A valine, set among acidic side chains on the face of a helix, lies at the heart of this site on QueD, a bacterial enzyme of queuosine biosynthesis. The binder was a helical minibinder of 74 residues. All structures here were computed, and every statement about binding is a prediction from a modeled interface, not a measurement.

Target sequence: MSDATIFVRFTFAGFHRWAGAPAGRSYLADRHRHLFHVEVRMQVAHDDREVEFHDLQDEARVIFEAFSVNGHFGSHSCEMLGRELGSALVEHYQRPVSVIVSEDGECGAQVEVAPA

Starting binder: SLDDLSADELIDEILDELERRFRKVYRMLLAAVGGSREEARRALREAYRRGRLRSGKERIQDAIRIIRAAGAAR

The predicted pose of the binder on its target:
Amino acid sequence: MSDATIFVRFTFAGFHRWAGAPAGRSYLADRHRHLFHVEVRMQVAHDDREVEFHDLQDEARVIFEAFSVNGHFGSHSCEMLGRELGSALVEHYQRPVSVIVSEDGECGAQVEVAPA
Amino acid sequence: SLDDLSADELIDEILDELERRFRKVYRMLLAAVGGSREEARRALREAYRRGRLRSGKERIQDAIRIIRAAGAAR
């Protein structure tokens, strides 16, 4: 493996909610529209375009959308969304990936997923 | 007919790509329609006949949406 890491980023307009929101934040229990910011980082085997990062970006976007129903992610957290996306990419690429999922680019989660 | 052959060729290419590049999603889709590739094919064939599925850049995303919708209707 090279020590180089490629990255891709995209946004996705979607919804999620927190059913267990505390009383002081009960507005979080309702569905909220967010612009999710998604970043994927992945190590490559060599520096000469071993993984085409536009392909990686397209794949990640397809998979991320696939965890929704018409843009609705239900009660999935950013951590859960990041882990599901990372797990799907690891299954195909068979190498560690790092995924960041944020709400509006402001708050979010980073997960590290590795092959079993 | 030629239209049927063209539809089946497109559908098989989509399902093969889903299985090859999007394996986790593919398994999720099969589970949603009752566990078989043939159920997914049937859903895509119906959508093709209605003009909701065609060759193009969005074919994979459209197929995912179609199969999920078919599973939800079961």

The starting binder lay across that valine, the target's Val62, and nearby Ile63 and Ala66, with charged side chains reaching target glutamates around them.

Trial 1 made R21A+K24F+R27Y in the binder, whose Arg21, Lys24 and Arg27 formed salt bridges with the target's Glu59, Glu84 and Glu91, respectively. The variant was predicted to bind far worse. It had no reliable docked position, plausibly because so much charge pairing with an acidic surface disappeared at once.

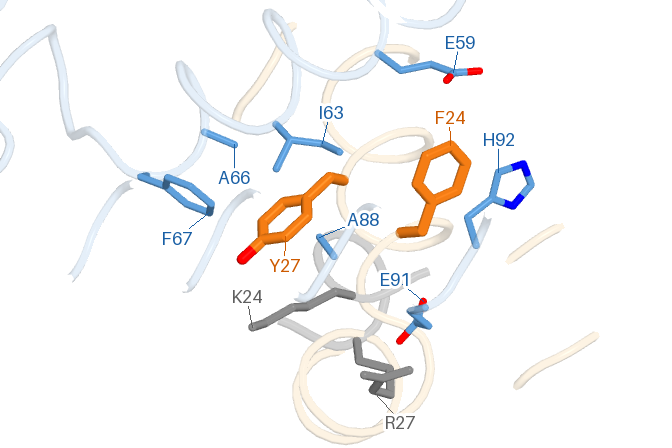
K24F and R27Y near the target's Phe67, Ala88 and Glu91, with old side chains gray, new ones orange and target residues blue. Dashes in these pictures mark polar contacts in a single prediction; the text goes by what most predictions agree on, which may be fewer bonds.

Trial 2 was K24R+R68L. Besides its salt bridge, binder Lys24 contacted the target's Ser87, Ala88 and Glu91, while binder Arg68 hydrogen-bonded to the target backbone at Ala66 and Ser68. The pair was predicted to be strongly deleterious. Neither new residue held a consistent contact. Leucine's side chain cannot donate hydrogen bonds, which may explain part of the loss.

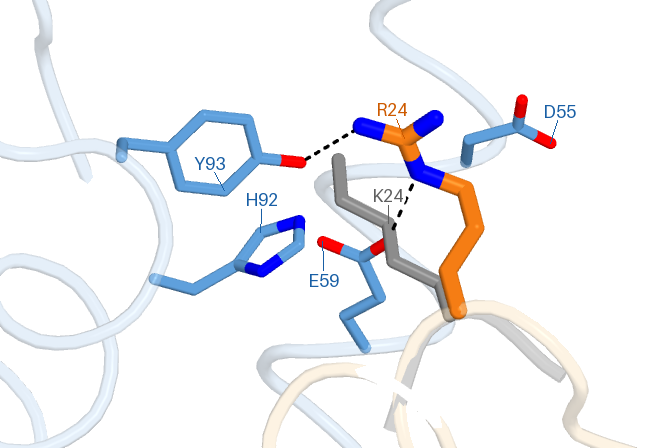
K24R with the target's Asp55, Glu59, His92 and Tyr93, the old binder superimposed on the new pose.

In trial 3, F22E+R23D+R27L replaced the binder's loop residue Phe22, which rested against the target's Glu59, Val62 and Ile63, and two arginines that met the target's Glu91. The changes were predicted to be severely damaging, and no dependable complex emerged. New carboxylates facing glutamates probably brought repulsion, on top of the lost ring and salt bridge.

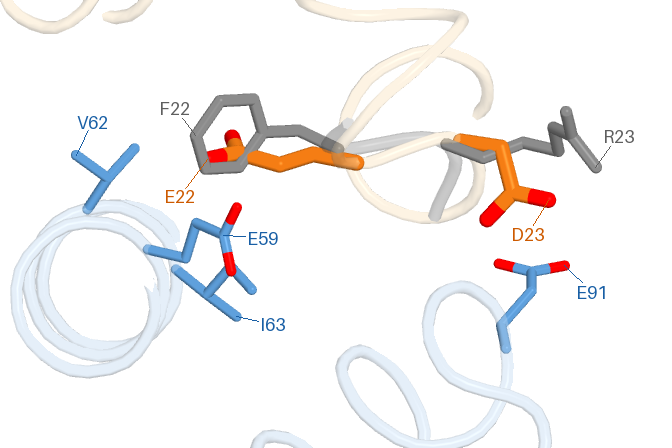
F22E and R23D overlaid on the earlier pose, beside the target's Glu59, Val62, Ile63 and Glu91.

Trial 4, K24Y+R68K, changed the binder lysine paired with the target's Glu84 and the arginine bonded to the target backbone. This variant was predicted to bind better and became the working design. Binder Tyr24 lay against the target's Phe67, Ser87 and Ala88, and Lys68 preserved the backbone hydrogen bonds. Aromatic packing may have outweighed the lost salt bridge, though neither mutation was tested alone.

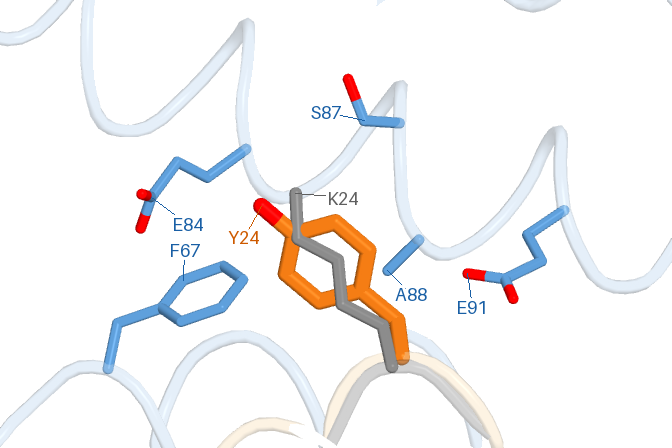
K24Y among the target's Phe67, Glu84, Ser87, Ala88 and Glu91.

Trial 5 trimmed a methyl group with I64V, where the binder's fourth helix met the target's Ala66. The result was predicted to bind far worse. Val64 still touched Ala66, and binder Met28 gained the target's Phe67, but binder Arg23 lost the target's Glu91 and binder Lys68 its bond to the target's Ser68. These shifts suggest altered seating, without fully explaining so large a drop.

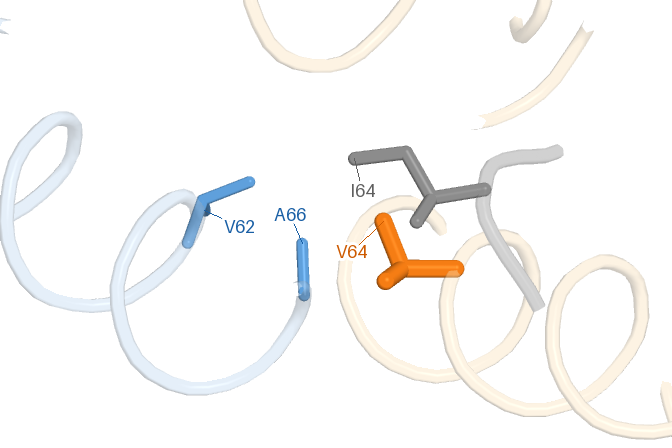
I64V beside the target's Val62 and Ala66.

Trial 6 introduced Q61Y at a binder glutamine that leaned on the target's Val62. It was predicted to be highly deleterious. The ring reached the target's Arg61, Val62 and Glu65, but across the interface binder Arg21, Phe22 and Arg23 lost packing against the target's Glu59, Ile63 and Glu91, respectively. In this setting the extra bulk may have levered the other helices away.

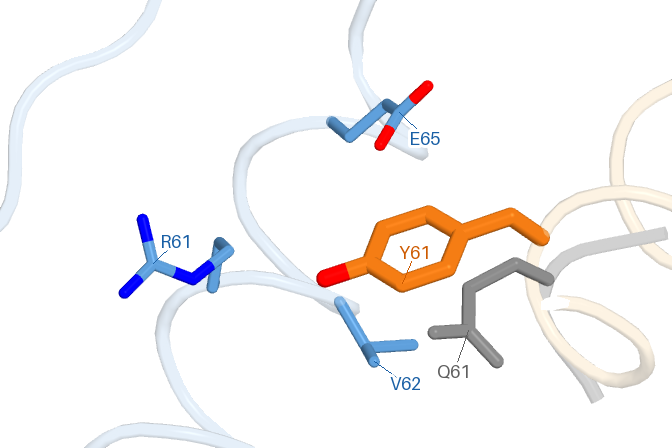
Q61Y with the target's Arg61, Val62 and Glu65.

Trial 7 combined R20H+R21A+V25I. Binder Arg20 only grazed the target's His92, Arg21 paired with the target's Glu59, and Val25 sat on the target's Ile63 and Ala66. The combination was predicted to be very damaging, and its placement was uncertain. The missing salt bridge or crowding at position 25 could each have contributed.

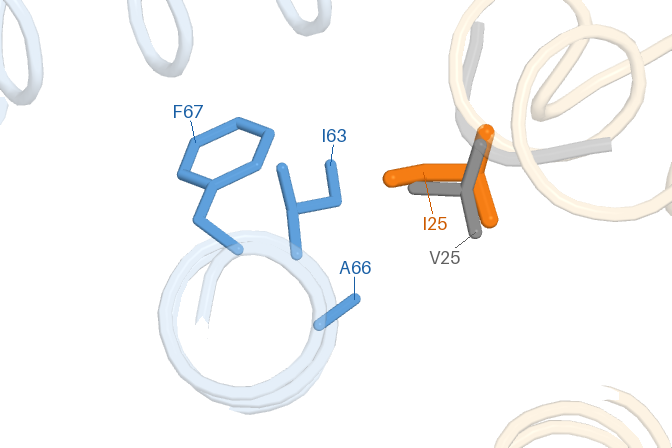
V25I facing the target's Ile63, Ala66 and Phe67.

Trial 8 shortened that same binder valine over the target's Ile63 and Ala66 with V25A alone. It was predicted to bind much worse, with no trustworthy pose. With its neighbors unchanged, alanine may have left a gap in the hydrophobic contact.

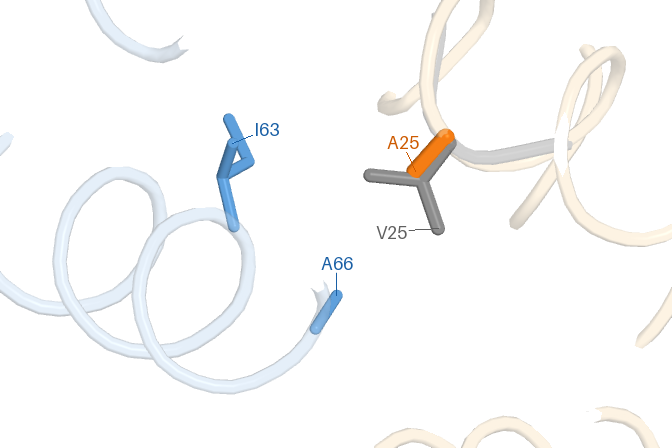
V25A superimposed on the earlier pose, next to the target's Ile63 and Ala66.

Trial 9 brought together F22Y+V25A+I64V, at binder residues that collectively covered the target's Glu59, Val62, Ile63 and Ala66. The set was predicted to be beneficial and became the working design. Tyr22 now met the target's Asp58, Glu59 and Val62, Ala25 its Val62 and Ile63, and Val64 its Glu65 and Ala66. Binder Tyr24 gained the target's Ile63 and Glu91, while binder Arg21 left the target's Glu59 for Asp55 and Asp58. Since V25A and I64V had each fared badly alone, the likely explanation is a joint repacking, with smaller side chains letting the binder settle differently. The share due to F22Y was not isolated.

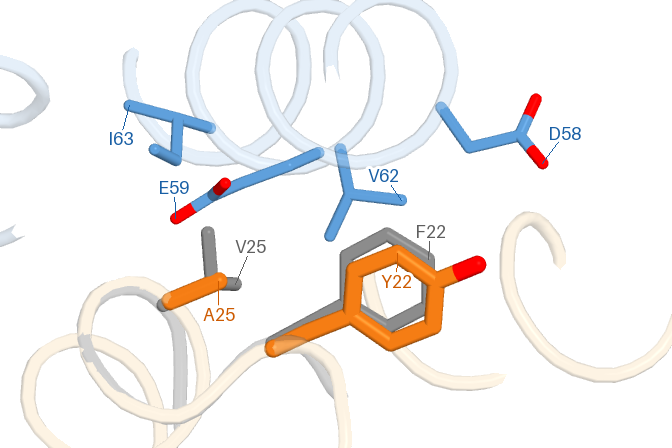
F22Y and V25A with the target's Asp58, Glu59, Val62 and Ile63, the old binder superimposed on the new pose.

Trial 10, R21Y+V64A, altered the binder arginine bridging the target's Asp55 and Asp58 and the valine against its Glu65 and Ala66. The variant was predicted to bind far worse and could not be placed reliably. Tyrosine offers the aspartates no charge, and alanine may have been too small to maintain the packing.

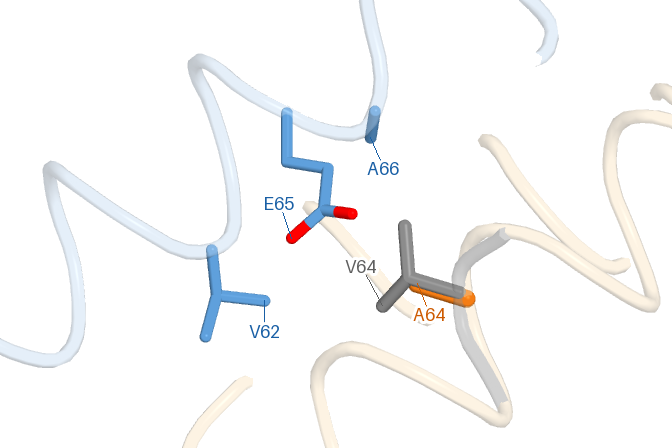
V64A overlaid on the earlier pose, near the target's Val62, Glu65 and Ala66.

In trial 11, Y24L+R27Y+I60L changed binder Tyr24, lying on the target's Ile63, Ala88 and Glu91, along with Arg27, paired with that glutamate, and Ile60, on the target's Val62. This was predicted to be strongly deleterious, and the docking was unresolved. Both binder residues contacting Glu91 had been replaced, a plausible cause, although I60L could also have mattered.

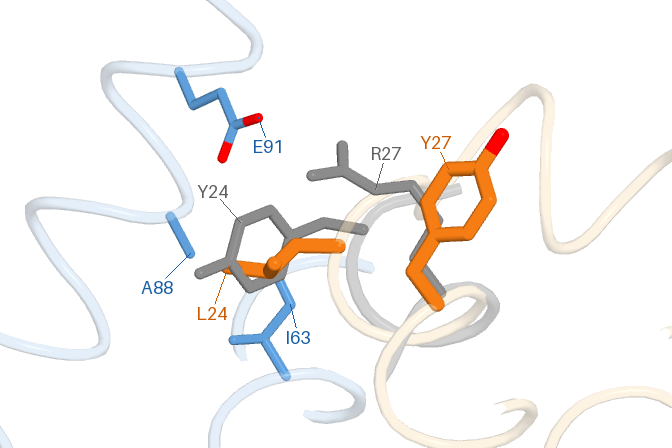
Y24L and R27Y by the target's Ile63, Ala88 and Glu91.

Trial 12 made only I60V, at the binder isoleucine touching the target's Val62. It was predicted to be neutral, and the working design kept Ile60. Valine made the same contact, so the extra methyl group apparently contributed little.

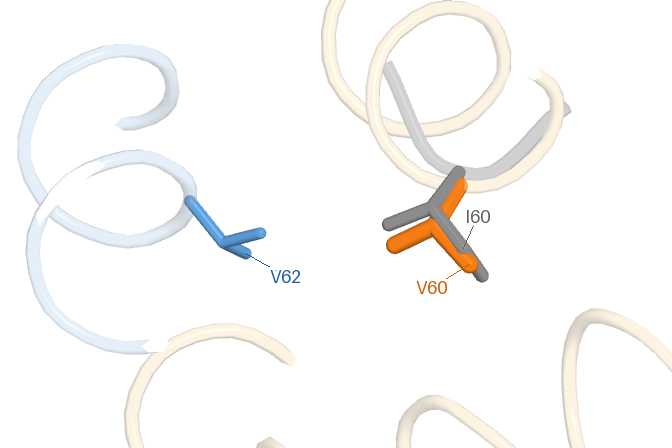
I60V against the target's Val62.

Trial 13 was R21N+R27M+A69I. The binder's Arg21 paired with the target's Asp55 and Asp58, its Arg27 paired with Glu91, and its Ala69 just brushed the target loop at Val69 and Asn70. These mutations were predicted to be severely damaging. No credible pose was found, probably because neutral side chains could not replace the salt bridges, though added bulk near the loop remains a possible factor.

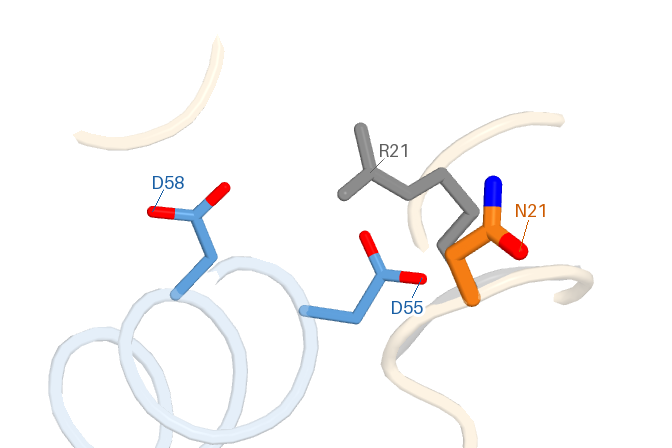
R21N laid over the earlier pose, with the target's Asp55 and Asp58.

Trial 14 returned to Q61Y, with binder Gln61 now making only glancing contact with the target's Arg61 and Glu65. The mutation was predicted to be advantageous and was carried into the working design. Binder Tyr61 hydrogen-bonded to the target's Arg61 and packed against it and Val62, without the losses seen in trial 6. The repacking in trial 9 had presumably made room for the ring.

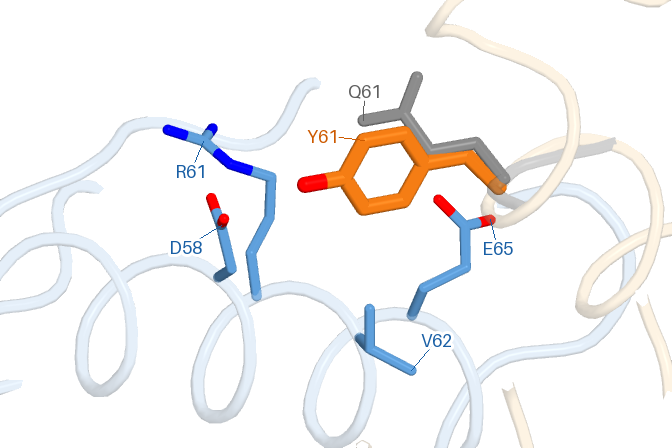
Q61Y among the target's Asp58, Arg61, Val62 and Glu65.

Trial 15, Y24K+V64I, restored the starting residues where binder Tyr24 covered the target's Ile63, Ala88 and Glu91 and binder Val64 met its Glu65 and Ala66. The reversion was predicted to bind far worse and lacked a well-defined pose. Residues that served the original arrangement seemed no longer to fit the repacked one.

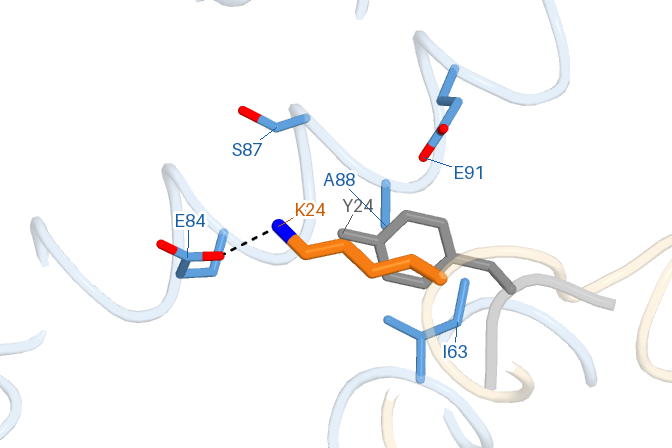
Y24K near the target's Ile63, Glu84, Ser87, Ala88 and Glu91.

Trial 16 made L18I+Y24I, at a binder leucine that skimmed the target's Val62 and the tyrosine spanning its Ile63, Ala88 and Glu91. The pair was predicted to be highly deleterious. Ile18 made no lasting contact, while Ile24 touched the target's Ile63, Ala88 and His92 but not Glu91. A branched side chain may substitute poorly for the ring, although Ile18 could also have disturbed its own helix.

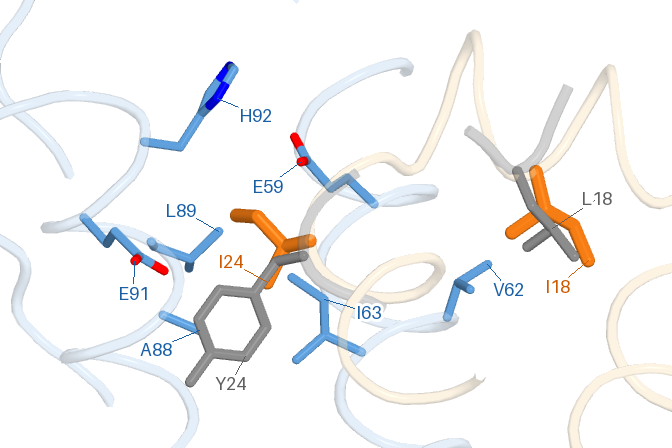
Y24I and L18I with the target's Val62, Ile63, Ala88, Glu91 and His92.

The best design overall came from trial 14 and carried F22Y+K24Y+V25A+Q61Y+I64V+R68K. It had a confidently modeled interface and was predicted to bind far better than the start.

Final binder: SLDDLSADELIDEILDELERRYRYAYRMLLAAVGGSREEARRALREAYRRGRLRSGKERIYDAVRIIKAAGAAR

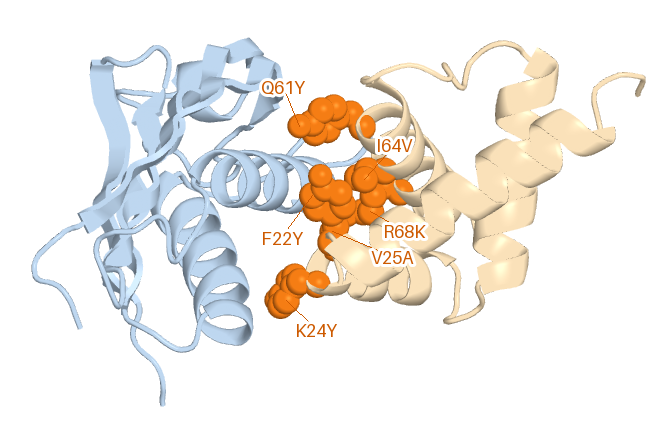
The final complex, with the target pale blue, the binder pale orange and side chains that differ from the start as orange spheres.

Against this target, the predictions favor close hydrophobic coverage of its Val62, Ile63 and Ala66, edged with aromatic and basic residues. They favor tyrosines at binder position 22, over the target's Asp58, Glu59 and Val62; at 24, between its Ile63, Ala88 and Glu91; and, given room, at 61, against its Arg61. Binder Ala25 and Val64 were favored only together with Tyr22. Isoleucine or valine served at binder position 60, and binder Met28 covered the target's Ala66 and Phe67. Around the rim, the models favor binder Arg21 and Arg27 opposite the target's Asp55 and Glu91, and a donor such as binder Lys68 for the backbone at its Ala66 and Ser68.

The predictions argue against neutralizing those arginines, adding acids near the target's glutamates or giving up the ring at binder position 24, although each was tried only alongside other mutations. They also caution against judging a central side chain in isolation, since the size it needed depended on its neighbors.